# Designing a minibinder against ComEA

The target was competence protein ComEA from Gammaproteobacteria.

Target sequence: MIRTICLAALLTLGGMTAANDVASEPTVNINQADAATLAEALHGVGLARAEAIVRYREANGGFMTPEELANVSGIGLATVDRNQARIRVSDEE

Starting binder: SYERLIAVYERIAEEYAVRLRSLRSYKNIVRAQKFLKFVLRKIKEDLRSPDLSPEERRRLRHYRREFRILIEAFERKKRRYLREHGLA

Co-folded model of the target and the binder:
């Protein structure tokens, strides 16, 4: 009823599934994908910002959490939230 | 709106409470704390907004305090690491 309106259906664009955390899209590993792949996979992230992501991870040894993307110039916490379902920091073995 | 952003702060606080226990590398402990300080700065910026509802302001103040506590806990973890490894 209520706030749970977890209308999974509510699929808030970009930030979708905030209530349900449902991953509905292919994901990208931000510690391994090249800039072109990052730019294609991450909404609101163009090639220049994707190159900054790659530069950042090379300088800092990768990302421990998706939220650390917000340390990259031009990427804010809102952008990370919008892409949360698309971001992984590790692959399965 | 601020409701989504507050949810992001909540998720980060939960994640880093887990990492407080699990991180073993000094480099990663320092890096986690640096990120938490960045988040605290963002919360402080949000608290300056005139557009906050009273409930949003109360929740942001709650997370401001939570992140201060987390940052201090990471500081203690850094000091413990240095002592255990003969570096301080």
């Amino acid at each position: 009823m209520i706030r749970t309106i977890c209308l999974a259906a509510l699929l808030t664009l970009g930030g979708m599934t905030a209530a349900n955390d449902v991953a509905s899209e292919p994901t990208v590993n931000i510690n391994q994908a090249d800039a072109a792949t990052l730019a294609e996979a991450l909404h609101g992230v163009g090639l220049a910002r994707a190159e900054a992501i790659v530069r950042y991870r090379e300088a800092n040894g990768g990302f421990m959490t998706p939220e650390e993307l917000a340390n990259v110039s031009g990427i804010g916490l809102a952008t990370v939230d919008r892409n949360q379902a698309r971001i992984r920091v590790s692959d399965e073995e | 709106s601020y409701e989504r952003l507050i949810a992001v702060y909540e998720r980060i606080a939960e994640e880093y409470a887990v990492r407080l226990r699990s991180l073993r590398s000094y480099k990663n402990i320092v890096r986690a704390q640096k990120f938490l300080k960045f988040v605290l700065r963002k919360i402080k910026e949000d608290l300056r907004s005139p557009d906050l509802s009273p409930e949003e302001r109360r929740r942001l103040r709650h997370y401001r305090r939570e992140f201060r506590i987390l940052i201090e806990a990471f500081e203690r973890k850094k000091r413990r690491y240095l002592r255990e490894h003969g570096l301080a």

All structures and binding effects below were computed rather than measured, and may be mistaken.

## Helices 1 and 2 against the target

The first variant carried L5R, at a helix 1 leucine that only grazed target Leu77. Bearing this mutation, the binder was predicted to bind less strongly, and it could not be placed reliably. A charge may have been unwelcome beside that nonpolar side chain.

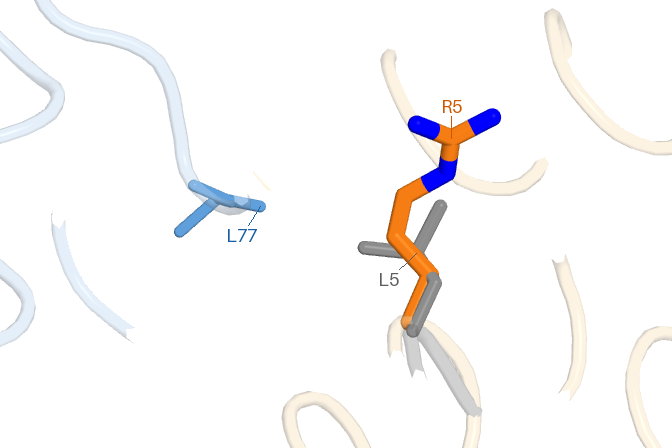
L5R near target Leu77, with the old side chain gray, the new one orange and target residues blue. Dashes in these pictures mark polar contacts in a single prediction; the description keeps to bonds found in a majority of the models.

R31H replaced a helix 2 arginine that hydrogen-bonded to the target backbone at Asn60 and Gly62, lay against Met64 and formed a salt bridge with Glu68. For predicted binding, the mutation was detrimental. No dependable pose emerged, perhaps because a short, rigid ring could not span those partners.

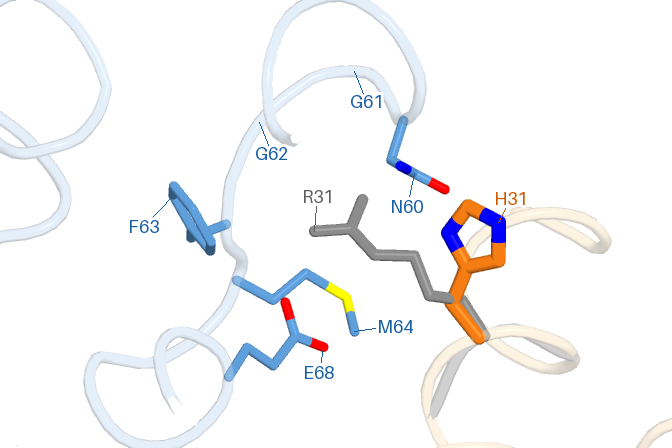
R31H beside target Asn60, Gly62, Met64 and Glu68.

R31N exchanged the same arginine for a small amide. The modelled interface was plausibly less stable, and its geometry was uncertain. Asparagine can donate hydrogen bonds, but it probably lacked the reach.

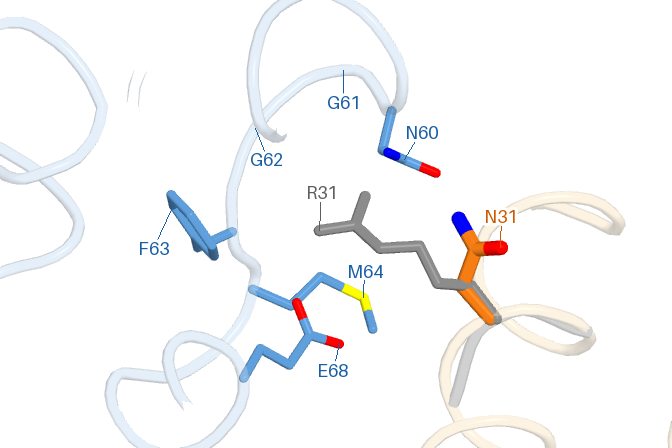
R31N beside target Asn60, Gly62, Met64 and Glu68.

R4K+R11Y+F35Y altered both helices. Binder Arg4 had paired with target Asp81, Arg11 had engaged Glu67, Asp81 and Gln84, and Phe35 had rested on Glu67, Glu68 and Asn71. This variant was expected to bind more weakly than the parent sequence, the best design so far. It had no clear pose, and no single mutation could be blamed.

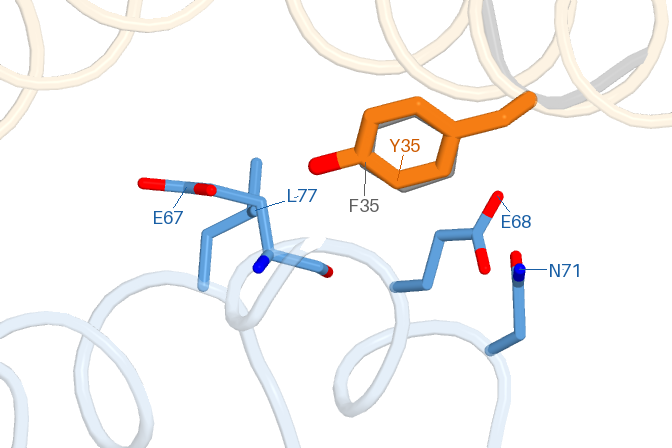
F35Y with target Glu67, Glu68, Asn71 and Leu77.

## The periphery of the interface

E3D shortened a helix 1 glutamate that made no lasting target contact. Predicted binding held about steady. Aspartate kept the charge and likewise found no partner, which probably explained the indifference. The parent sequence was retained.

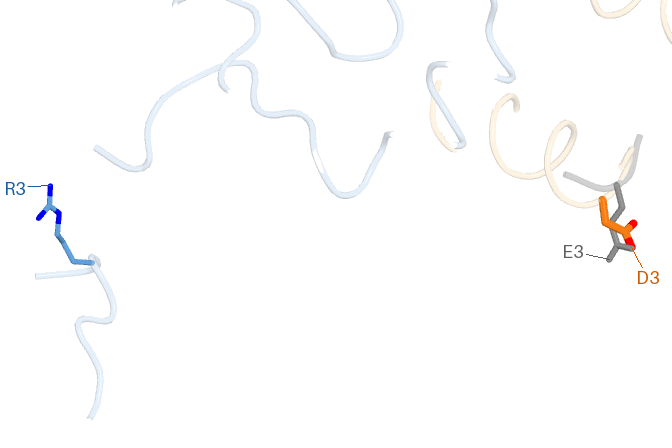
E3D on the binder, with target Arg3.

A73F enlarged a helix 3 alanine that was also out of contact. With this mutation, the binder was predicted to bind more strongly, and Phe73 entered the parent sequence. The ring made no steady contact either, while binder Arg19 stopped leaning on target Thr65. The contacts did not explain the gain.

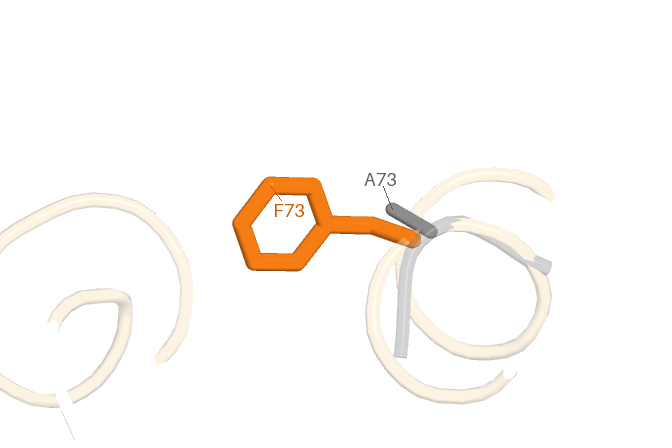
A73F, with no target residue near enough to draw.

## Around target Met64, Thr65 and Asp81

R31Y returned to binder Arg31, which now engaged target Met64, Glu68 and the Gly62 backbone. As far as computed binding went, it was highly detrimental. The binder had no reliable placement, suggesting that a bulky ring suited this site poorly.

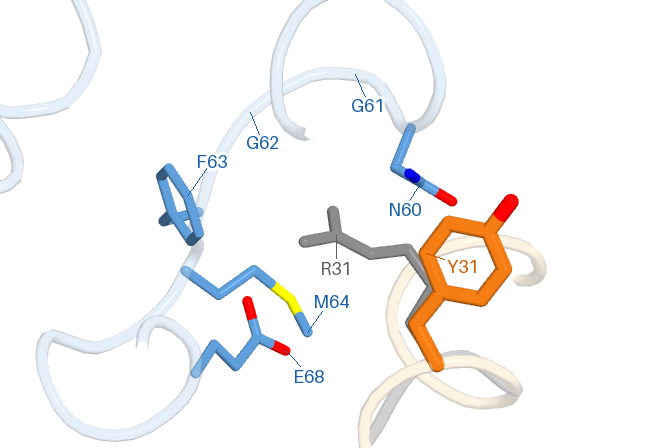
R31Y beside target Gly62, Met64 and Glu68.

Y16W replaced a helix 1 tyrosine that sat against target Thr65 and hydrogen-bonded to it. The interface was predicted to be far less stable, with no trustworthy pose. Tryptophan is larger and lacks the hydroxyl, so either crowding or the missing bond could have been responsible.

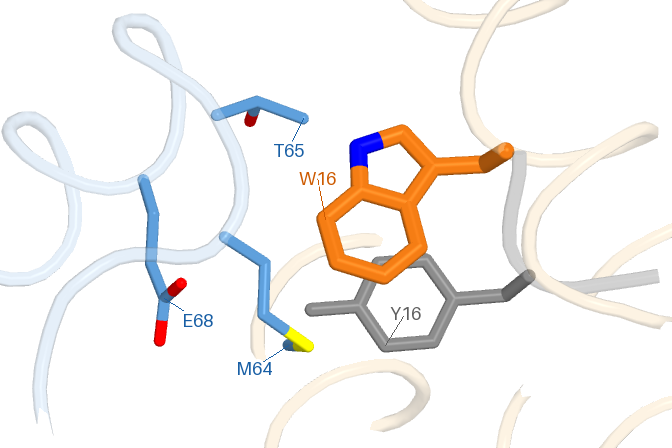
Y16W with target Met64, Thr65 and Glu68.

R4F removed the binder arginine near the start of helix 1 that paired with target Asp81. One would have expected this variant to bind much more weakly than the parent sequence. Its position was unresolved, but phenylalanine cannot form a salt bridge, a likely source of the loss.

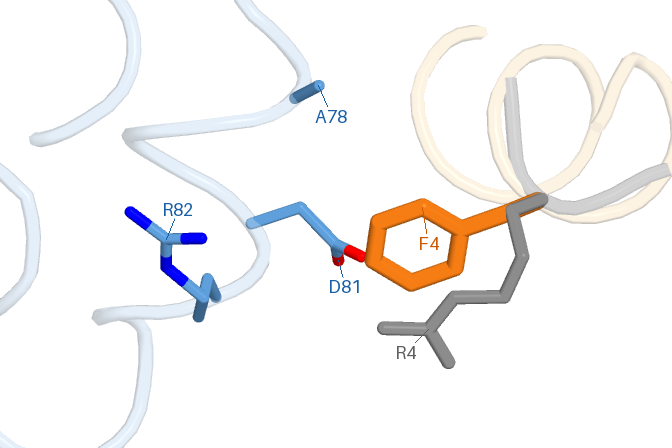
R4F near target Ala78, Asp81 and Arg82.

N28R lengthened a helix 2 residue that lay against target Met64. Predicted binding was higher, and the mutation was carried forward. Arginine touched the same methionine, and its longer hydrocarbon stem may have covered it better.

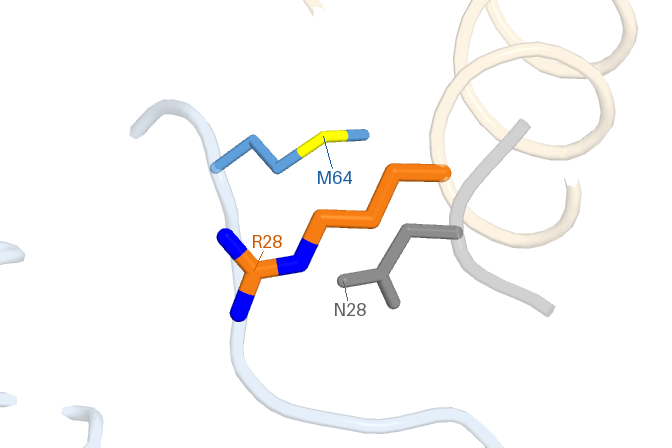
N28R against target Met64.

R31Q put a neutral amide in place of binder Arg31, still in contact with target Gly62, Met64 and Glu68. Bearing it, the binder was predicted to bind far more strongly, and it became the parent sequence. Glutamine kept the Gly62 backbone bond and the Met64 contact, and traded the Glu68 salt bridge for a hydrogen bond. The site apparently needed a slender, flexible donor with enough reach, more than a charge. Histidine, asparagine and tyrosine did not fit that description, although they were tried in earlier parent sequences.

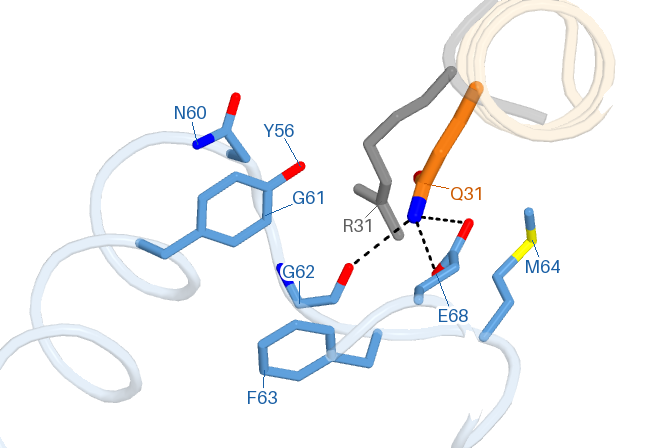
R31Q among target Gly62, Met64 and Glu68.

R28K swapped the binder's new arginine on target Met64 for another cation. In terms of predicted binding, this was detrimental. Lysine still touched Met64, so charge and contact alone seemed insufficient. Arginine's flat guanidinium group, with its additional hydrogen-bond donors, may have mattered.

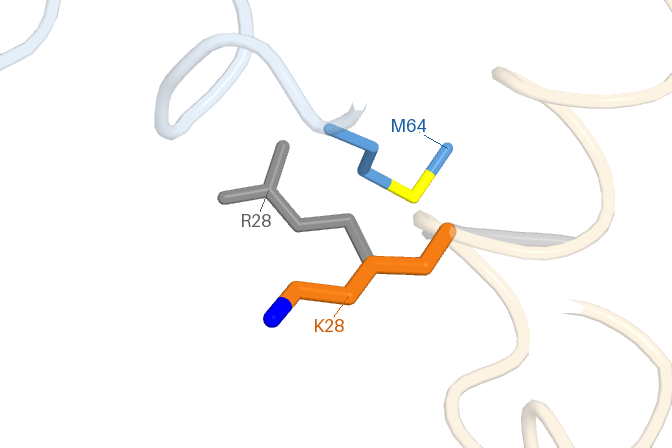
R28K against target Met64.

## The acidic patch and the supporting helices

Y9H+R11K+E15N changed three helix 1 residues. Tyr9 had brushed target Leu77, Arg11 had engaged target Glu67, Asp81 and Gln84, and Glu15 had rested on target Thr65, near the like charge of Glu67. The modelled interface was much less stable, and no pose was convincing. Weakening the Arg11 network was one possible cause, but the mutations were not tested separately.

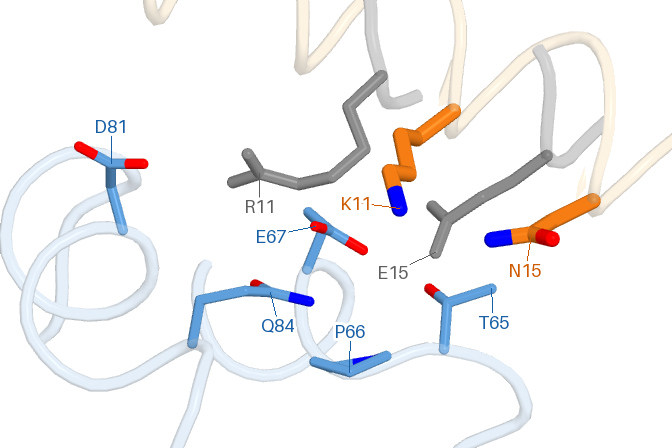
R11K+E15N with target Thr65, Glu67, Asp81 and Gln84.

E66A trimmed a glutamate on binder helix 3 that had no persistent target contact. The variant was expected to bind far more weakly than the parent sequence and could not be positioned with confidence. The contacts offered no explanation, though an effect on the binder's own fold was conceivable.

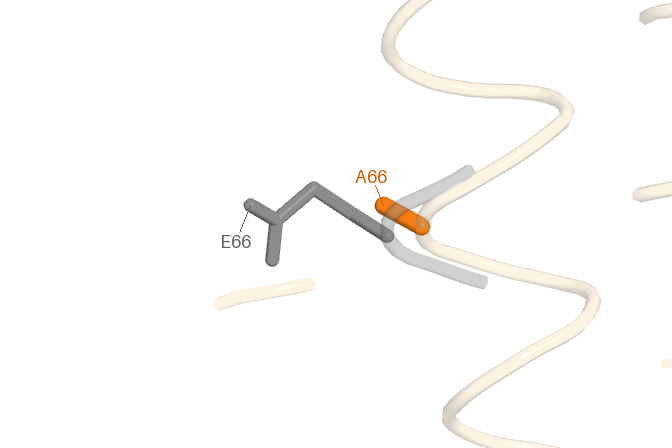
E66A, with no target residue near enough to draw.

I12G deleted a helix 1 side chain that pressed against target Glu67. Computed binding was much lower, and the pose was uncertain. Glycine probably left a gap, and it also tends to destabilize helices.

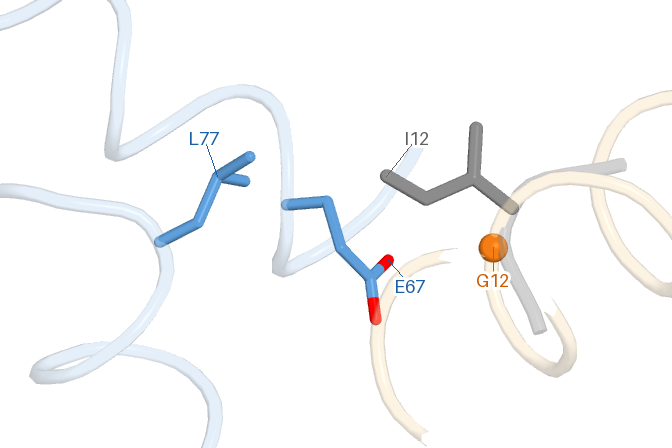
I12G near target Glu67 and Leu77.

A13L+E15K+R19L again altered helix 1. Ala13 had made no steady contact, Glu15 had lain on target Thr65 near Glu67, and Arg19 had hydrogen-bonded to the backbone of target Met64. With these mutations, the binder was predicted to bind more strongly, and all three were kept.

Binder Lys15 lay along target Glu67 and formed a salt bridge with it, Leu19 merely skimmed Thr65, and Leu13 stayed out of contact. Binder Ile12 also gained contact with target Leu77. Turning repulsion into attraction at position 15 was an appealing explanation, but no variant isolated it.

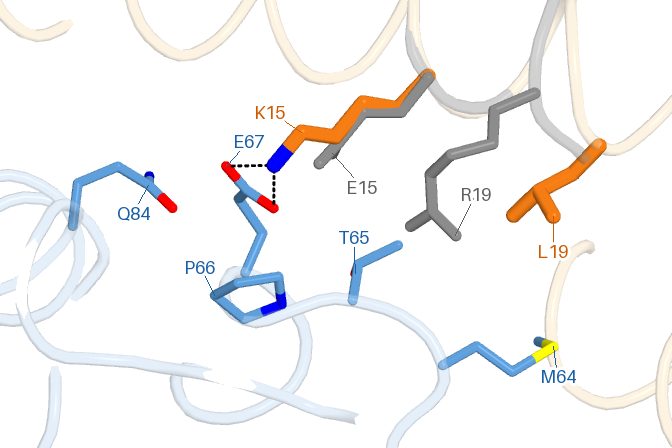
E15K+R19L with target Met64, Thr65 and Glu67.

K15R+L23I+R28N changed the binder lysine paired with target Glu67, a loop leucine on target Met64, and Arg28, which by now both touched Met64 and hydrogen-bonded to the Gly62 backbone. For predicted binding, the combination was detrimental. Arg15 kept the salt bridge and added contact with target Thr65, and Ile23 and Asn28 both met Met64, but the backbone bond was gone. That loss agreed with the earlier preference for Arg28, although the other mutations may have contributed.

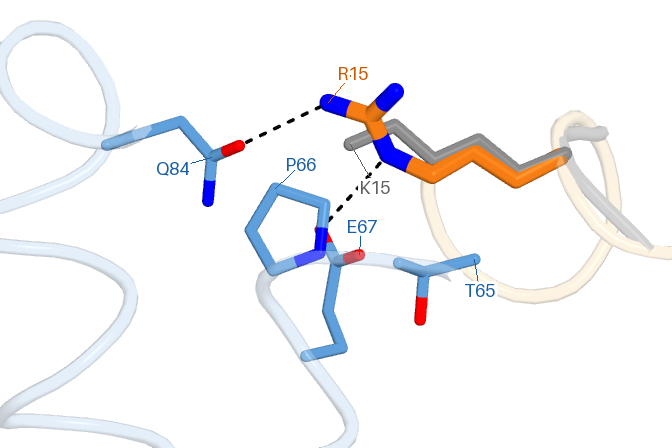
K15R with target Thr65, Pro66, Glu67 and Gln84.

R11M replaced a binder arginine that at this stage formed a salt bridge with target Asp81. The interface afterwards was predicted to be far less stable. Methionine lay against target Glu67 and Gln84, but the salt bridge disappeared, as did a hydrogen bond from binder Tyr16 to target Glu68. Nonpolar contact seemed a poor substitute for charge pairing here.

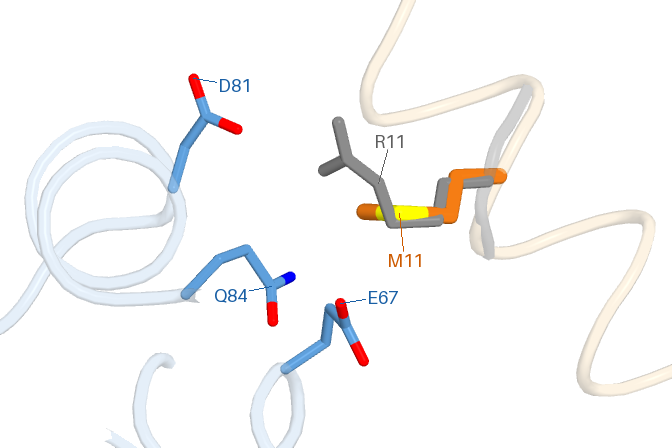
R11M with target Glu67, Asp81 and Gln84.

## The interface as a whole

The best design carried A13L+E15K+R19L+N28R+R31Q+A73F and was predicted to bind far more strongly than the starting binder.

Final sequence: SYERLIAVYERILEKYAVLLRSLRSYKRIVQAQKFLKFVLRKIKEDLRSPDLSPEERRRLRHYRREFRILIEFFERKKRRYLREHGLA

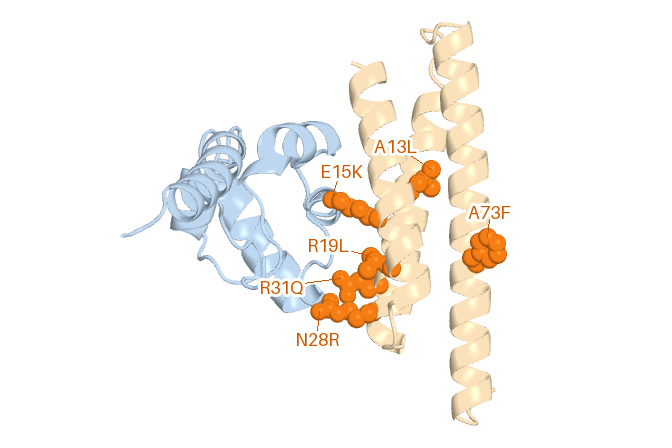
The final complex, with the target pale blue, the binder pale orange and the mutated side chains as orange spheres.

The predictions favored positive charges on binder helix 1 facing the target's acids: Arg4 and Arg11 at Asp81, and Lys15 at Glu67. Around target Met64, they favored Arg28 and Gln31, flexible donors long enough to reach the Gly62 backbone, with binder Leu23 alongside. Binder Tyr16 supplied hydrogen bonds to target Thr65 and Glu68. Nonpolar side chains completed the interface, with binder Val8 and Ile12 on target Leu77, Phe35 across Glu67, Glu68 and Asn71, and Phe38 on Ala70.

The predictions disfavored uncharged replacements at binder positions 4 and 11, arginine at 5, glycine at 12, tryptophan at 16, lysine or asparagine at 28, and rings or a short amide at 31. They also favored Glu66 and Phe73 over alanine on binder helix 3, so even positions without a target contact could not be assumed free to change.